# A minibinder against a Nudix hydrolase domain-containing protein

The starting design was a 64-residue minibinder with this sequence: QIIIETANGDIVTISEDGNTIRFRRLGSSPPTAEELERYIEKLEERGRSYKSAELREVLERMRQ

Its target was a Nudix hydrolase domain-containing protein from Bacillota, possibly a single domain of it: MILTNKNGHVFLDFFAIQEKDIYHYIHDAPLTHSLVVAKYNAKYLLIFNKWKQYWELPGGMIDEGESPRECAERELYEETNQSIEHLQFKGLMKFKLKPDDRLEYGALYSGEIKEITAFQANEEAEEIVFWDKKSKFSNIDEIDAALLEYY

Predicted complex (target, then binder):
Amino acid sequence: MILTNKNGHVFLDFFAIQEKDIYHYIHDAPLTHSLVVAKYNAKYLLIFNKWKQYWELPGGMIDEGESPRECAERELYEETNQSIEHLQFKGLMKFKLKPDDRLEYGALYSGEIKEITAFQANEEAEEIVFWDKKSKFSNIDEIDAALLEYY
Amino acid sequence: QIIIETANGDIVTISEDGNTIRFRRLGSSPPTAEELERYIEKLEERGRSYKSAELREVLERMRQ
Repeated sequence: MILTNKNGHVFLDFFAIQEKDIYHYIHDAPLTHSLVVAKYNAKYLLIFNKWKQYWELPGGMIDEGESPRECAERELYEETNQSIEHLQFKGLMKFKLKPDDRLEYGALYSGEIKEITAFQANEEAEEIVFWDKKSKFSNIDEIDAALLEYY
Repeated sequence: QIIIETANGDIVTISEDGNTIRFRRLGSSPPTAEELERYIEKLEERGRSYKSAELREVLERMRQ
């Protein structure tokens, strides 16, 4: 599936591989970030990015010396004050990103939140939502919205 | 609607629409161009060049 969001970023492909095989696949572009599809009672966790003014999945850039799994765990906690005991690696996402059309990989994780904790505002997010995918809800990054449907 | 105070002193509202649950910091507002520029400078100091470049495009739109 090829999909372009309103910022011109292109989701090129998804590779349902095992986590141990990540570094066999990322030779043509760097693995730069992790994203998390976090669920609570069939509701999907999104953050409102206060700078960009749209809804997106929790996630962010992998720090030096950090595994993509550690990044996913850290970013989920930092942006939402939520934790997931056992994240499941779902695969690699491949992107072509503006402004220079560079290629990057991202690691996709998912999991279930057992107990919601209170949100705390942070440098990126002013709101979070556990969305039932039925209520009217707009201004979601198109790539992230598609990831909720399939992964 | 439920209102709670978090450990850092923020007041957070909790609301529901159908089964959707929303948490929002009370008194939040869209950032100003000045606040965004300051954040971008902070990111650049920390070497976050790709993130700062994306946000500079946002900053340009705010100033149009």

All structures and outcomes here were computed, and none was tested in the laboratory.

The binder's third strand paired with the target's backbone, joining binder Ile21, Phe23 and Arg25 to target Phe130, Ile128 and Glu126. Binder Pro31, Leu36 and Tyr39 gathered around target Trp51, while both binder helices supplied salt bridges. Each mutant was made from the incumbent, the best design up to that point, and compared with it.

## The helices and the paired strand

Tyr39Ile with Tyr50Trp gave a large predicted loss. In the binder's first helix, Tyr39 had rested against target Trp51 and Glu123 and hydrogen-bonded to Glu124. In the second, Tyr50 had touched target Arg102. Isoleucine lacks tyrosine's ring and hydroxyl, which may have mattered, but the mutant could not be placed reliably on the target.

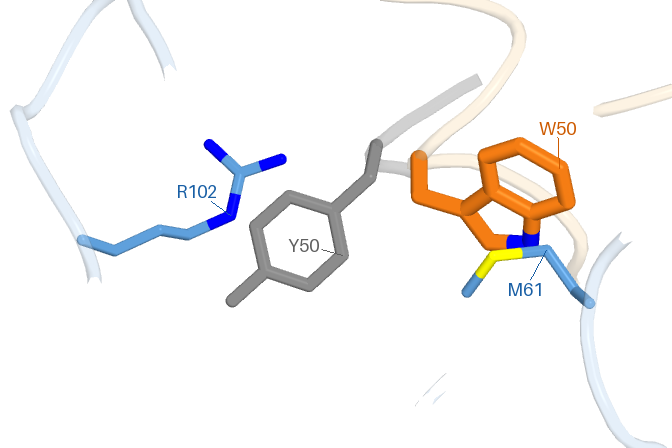
Tyr50Trp overlaid on the earlier pose, with the old side chain gray, the new one orange, and target Met61 and Arg102 blue. Throughout, dashed lines are the polar contacts of just the one model drawn; the text counts only contacts that most of the models share.

Thr20Ile and Arg25Lys, both in the third strand, left the prediction essentially unchanged, and the incumbent stayed. Ile20 still lay against target Trp131 but gave up threonine's hydrogen bonds to target Asp132 and Ser135. Lys25 kept the backbone pairing with target Glu126 and added a salt bridge to it, so the two effects may have cancelled.

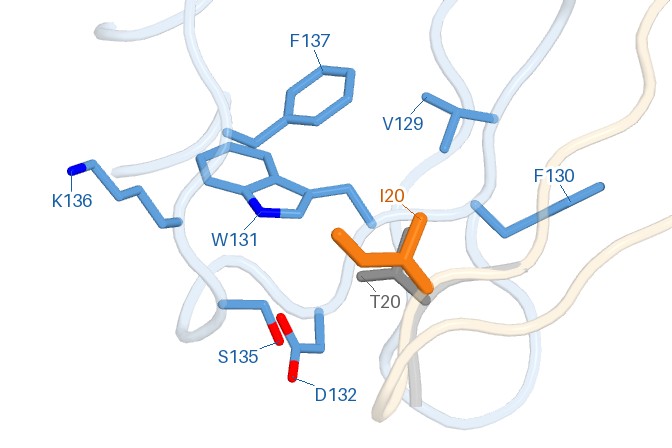
Thr20Ile beside target Trp131, Asp132 and Ser135.

A predicted loss followed Asp10Ile, Asp17Glu and Thr20Glu. In the binder's second strand, Ile10 reached target Phe119, but position 17 lost its backbone hydrogen bond to target Ser135. Glu20 kept a bond to that serine while losing those to target Asp132. Since isoleucine had shed the same bonds in a neutral mutant, a negative charge near that aspartate was a likelier problem.

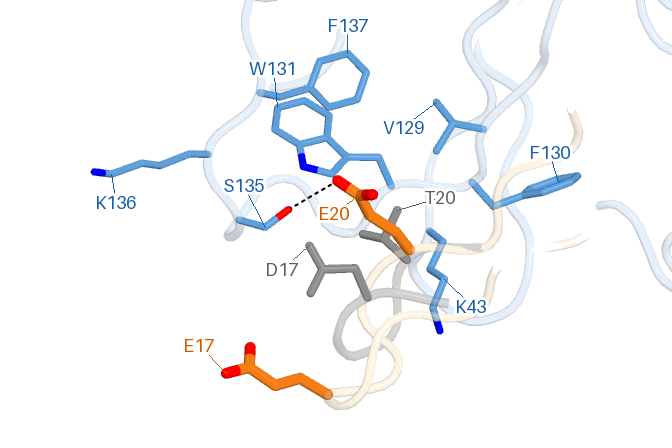
Thr20Glu and Asp17Glu with target Val129, Trp131 and Ser135.

Pro31Leu, Lys42Ile and Glu54Thr together caused a large predicted loss. The loop proline had nestled against target Lys50 and Trp51, and the two helix residues had formed salt bridges with target Glu123 and Lys52, respectively. Neither bridge could survive an uncharged replacement, though without a dependable model of the complex the cause remained open.

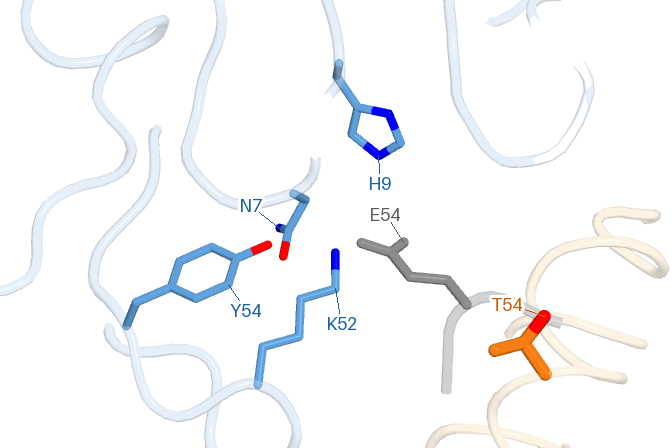
Glu54Thr superimposed on the earlier pose, near target His9 and Lys52.

For Asp17Glu with Phe23Val, the predicted loss was large. Asp17 had bonded through the backbone to target Ser135, and Phe23 had sat among target Ile116, Phe119, Ile128 and Phe130. No trustworthy pose emerged. Valine was probably too small to fill that hydrophobic patch, although it was not tested alone.

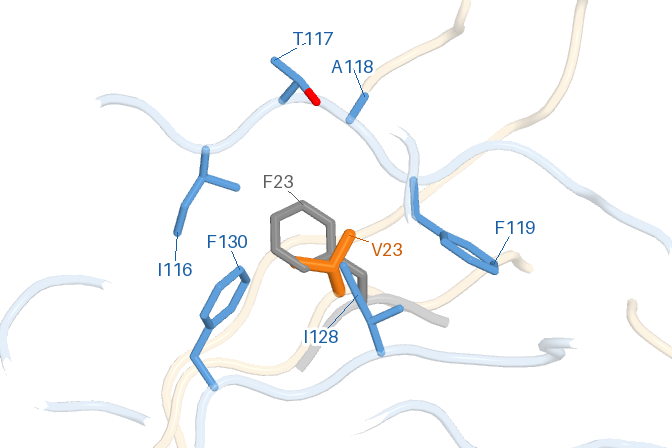
Phe23Val among target Ile116, Phe119, Ile128 and Phe130.

## The second helix and the loops

Ser28Ala, Ala53Met and Arg61Ser produced a predicted gain, and all three entered the incumbent. Ala28 touched target Glu126 as serine had, and binder position 61 made no lasting contact before or after. Met53, in the second helix, reached target Pro99 and Arg102, which alanine had not. Its long, flexible, nonpolar side chain offered a plausible but unisolated explanation.

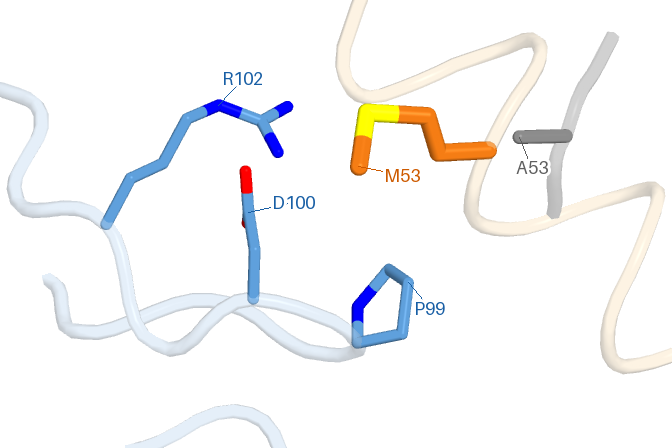
Ala53Met with target Pro99, Asp100 and Arg102.

Gly18Leu plus Lys51Ser led to a large predicted loss. Leu18 added a backbone hydrogen bond to target Ser135, but neighboring binder Asn19 lost its own to target Asp132, perhaps because the loop needed glycine's flexibility. In the second helix, the short Ser51 offered nothing in place of lysine's salt bridge to target Glu124.

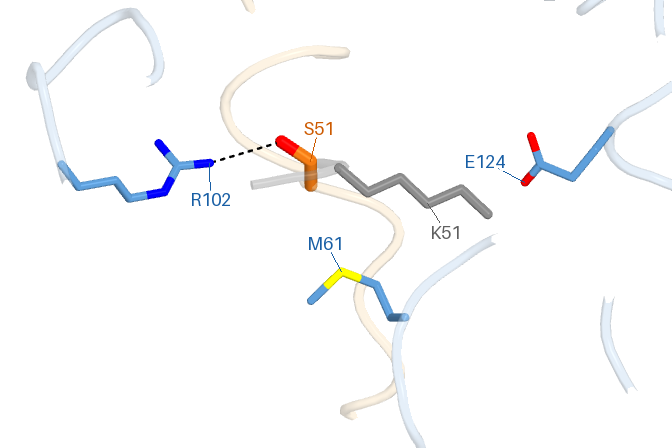
Lys51Ser with target Met61, Arg102 and Glu124.

Combining Asp17Glu, Gly18Leu and Thr20Glu also brought a large predicted loss. Leu18 bonded to target Ser135 while binder position 17 let go of it. Glu20 touched only target Val129, abandoning threonine's contacts with Trp131, Asp132 and Ser135. The pattern suggested a disturbed entry into the paired strand.

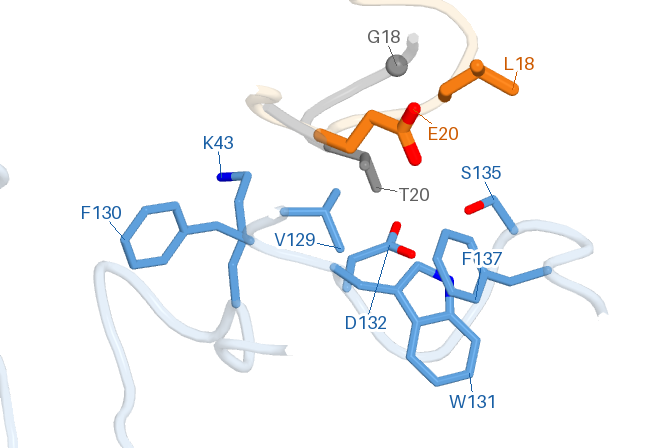
Thr20Glu and Gly18Leu near target Val129, Trp131, Asp132 and Ser135.

## Around target Trp51 and Glu124

Arg22Tyr, Tyr39Ile and Lys42Gly resulted in a large predicted loss. The replacements removed side chains that had bonded to target Glu127, Glu124 and Glu123, respectively, and glycine may also have loosened the first helix. The mutant's placement was too uncertain to reveal new contacts.

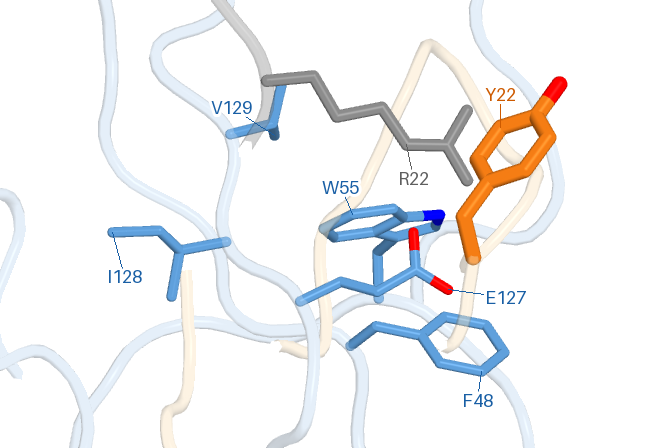
Arg22Tyr laid over the earlier pose, with target Trp55, Glu127 and Val129.

With Glu35Asp and Lys51His came a predicted loss. Asp35, in the first helix, leaned on target Trp51, which glutamate had only grazed. His51 met target Met61 and hydrogen-bonded to Glu124, but the salt bridge was gone, as was binder Met53's contact with target Pro99. A mostly neutral histidine may have suited the carboxylate less well than lysine.

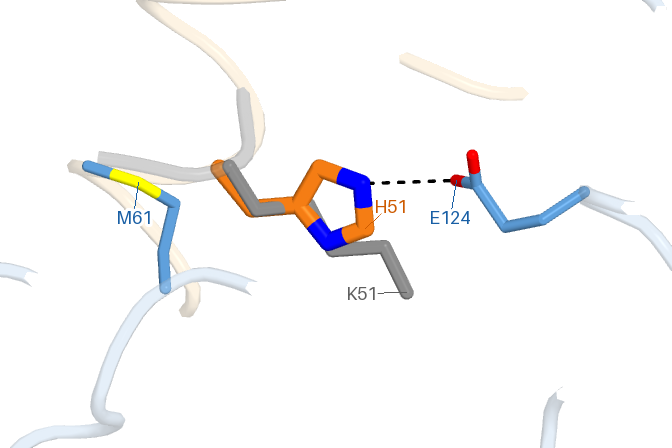
Lys51His with target Met61 and Glu124, the old binder overlaid on the new pose.

Ile21Lys, Leu36Trp and Glu54Trp amounted to a large predicted loss. Lys21 preserved the strand pairing but lost isoleucine's packing against target Lys43, possibly through charge repulsion. Trp36 touched target Trp51 as leucine had. Trp54 lay against target Asn7 and Lys52, without glutamate's salt bridge to that lysine or its hydrogen bond to target His9.

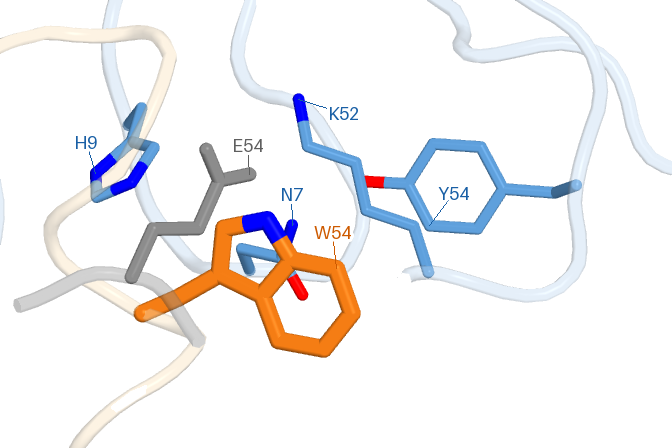
Glu54Trp near target Asn7, His9 and Lys52.

## The strand's side chains and the helical flank

Asp17Glu, Arg22Thr, Ser29Arg and Ser52Ala yielded a predicted gain and were all carried forward. Glu17 kept the backbone bond to target Ser135, binder position 29 still only brushed target Glu126, and binder position 52 still had no regular partner. Thr22 exchanged a salt bridge with target Glu127 for simple packing, while binder Arg46 acquired a bridge to target Glu123. Threonine's preference for strands may have helped, but the contacts gave no clear explanation.

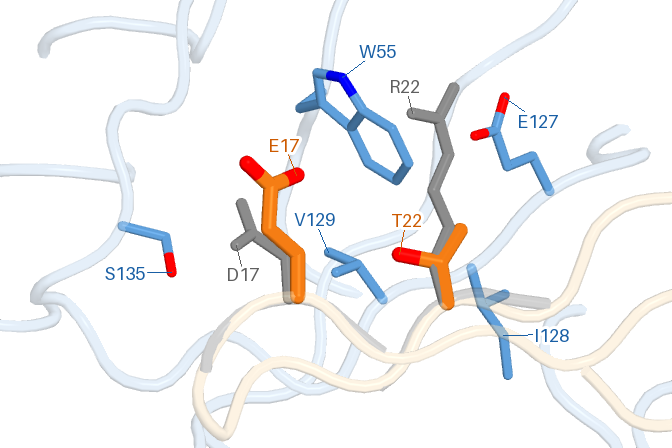
Arg22Thr and Asp17Glu with target Glu127, Val129 and Ser135.

Asp10Ile with Ser61Lys registered a predicted loss. Ile10 skimmed target Ala121 as aspartate had, and Lys61 made a hydrogen bond to target Asn7 where serine had none. Binder Thr22 slipped off target Glu127, but other packing appeared, so the contacts did not account for the result.

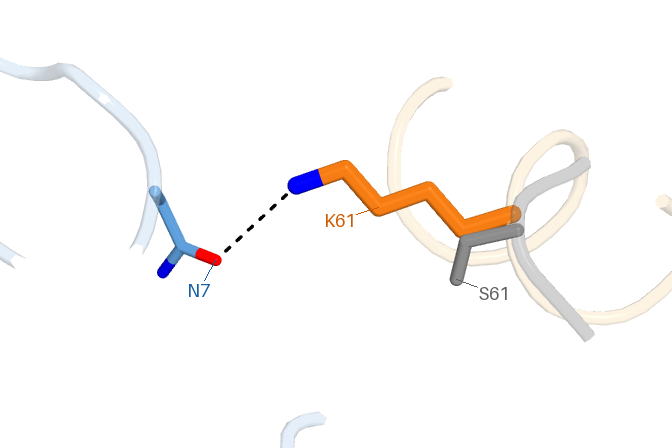
Ser61Lys beside target Asn7.

The outcome of Ile21Val and Tyr39Ile was a predicted loss. Val21 held the backbone pairing but no longer reached target Lys43, and binder Phe23 lost touch with target Ile116. Ile39 stayed on target Trp51 without tyrosine's contacts to Glu123 and Glu124. Both smaller side chains seemed to lack the necessary reach.

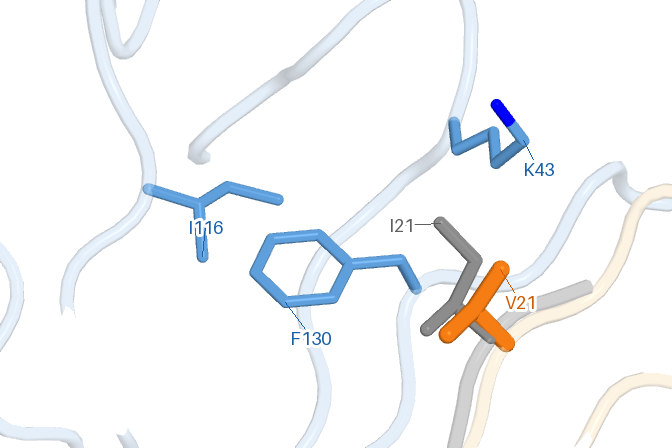
Ile21Val with target Lys43, Ile116 and Phe130.

A large predicted loss accompanied Glu17Met, Arg24Ile, Glu35Pro and Glu57Arg. Arg24 had formed a salt bridge with target Glu127, and Glu17 a backbone bond with target Ser135. Binder Glu35 and Glu57 had made only glancing contacts. The complex could not be modelled with confidence, leaving the missing bridge and a proline in the first helix as reasonable suspects.

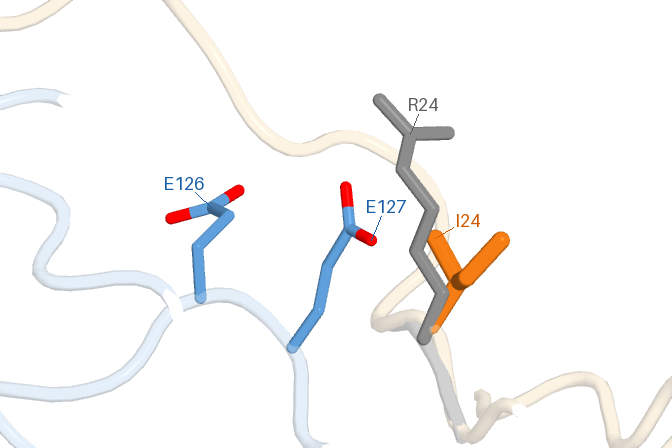
Arg24Ile beside target Glu126 and Glu127.

Arg48Lys and Glu54Arg delivered a predicted gain, making this mutant the incumbent. In the loop before the second helix, Lys48 formed a salt bridge with target Asp63, which arginine had hardly reached in the previous incumbent. Arg54 gave up glutamate's bridge to target Lys52 for one to target Glu104, and lay against target Met61. Binder Tyr50 also gained hydrogen bonds to target Arg102 and Glu104. Together these apparently outweighed the closeness of the new side chains to the like charges of target Arg74 and Arg102.

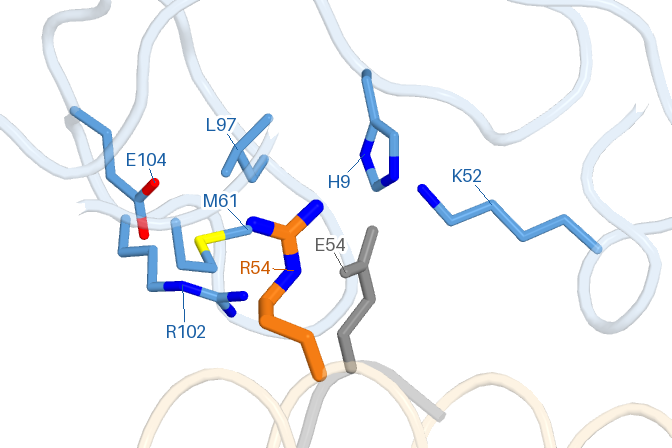
Glu54Arg among target Lys52, Met61, Arg102 and Glu104.

## The whole interface

That mutant was the best design overall, with a confidently modelled interface and a large predicted gain over the start. It carried Asp17Glu, Arg22Thr, Ser28Ala, Ser29Arg, Arg48Lys, Ser52Ala, Ala53Met, Glu54Arg and Arg61Ser.

Its sequence was: QIIIETANGDIVTISEEGNTITFRRLGARPPTAEELERYIEKLEERGKSYKAMRLREVLESMRQ

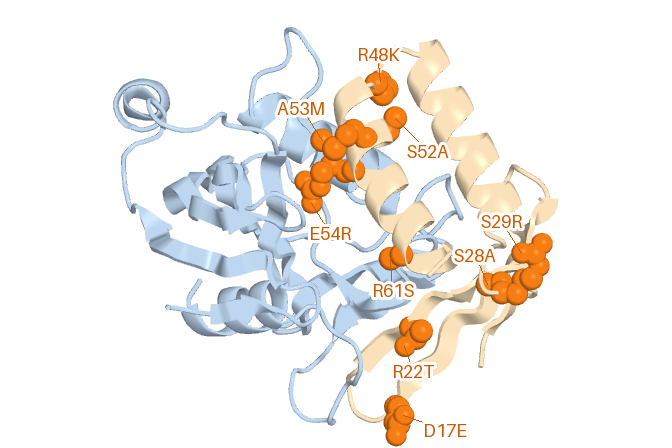
The final complex, with the target pale blue, the binder pale orange and the side chains that differ from the start as orange spheres.

The predictions favored a binder strand paired along target Glu126 to Phe130, with isoleucine at binder position 21 and a large aromatic side chain at 23. They favored keeping binder Pro31, Leu36 and Tyr39 around target Trp51, with the tyrosine also bonding to target Glu124. Positive side chains at binder positions 24, 25, 46, 48, 51 and 54 matched the target's acidic Glu127, Glu126, Glu123, Asp63, Glu124 and Glu104, respectively.

Because replacements always came in groups, each single-position preference was an inference. On that basis, the predictions argued against smaller side chains at binder positions 21, 23 and 39, lysine at 21, leucine at 18, glutamate at 20, proline at 35, and removal of the positive charge at 24 or 51.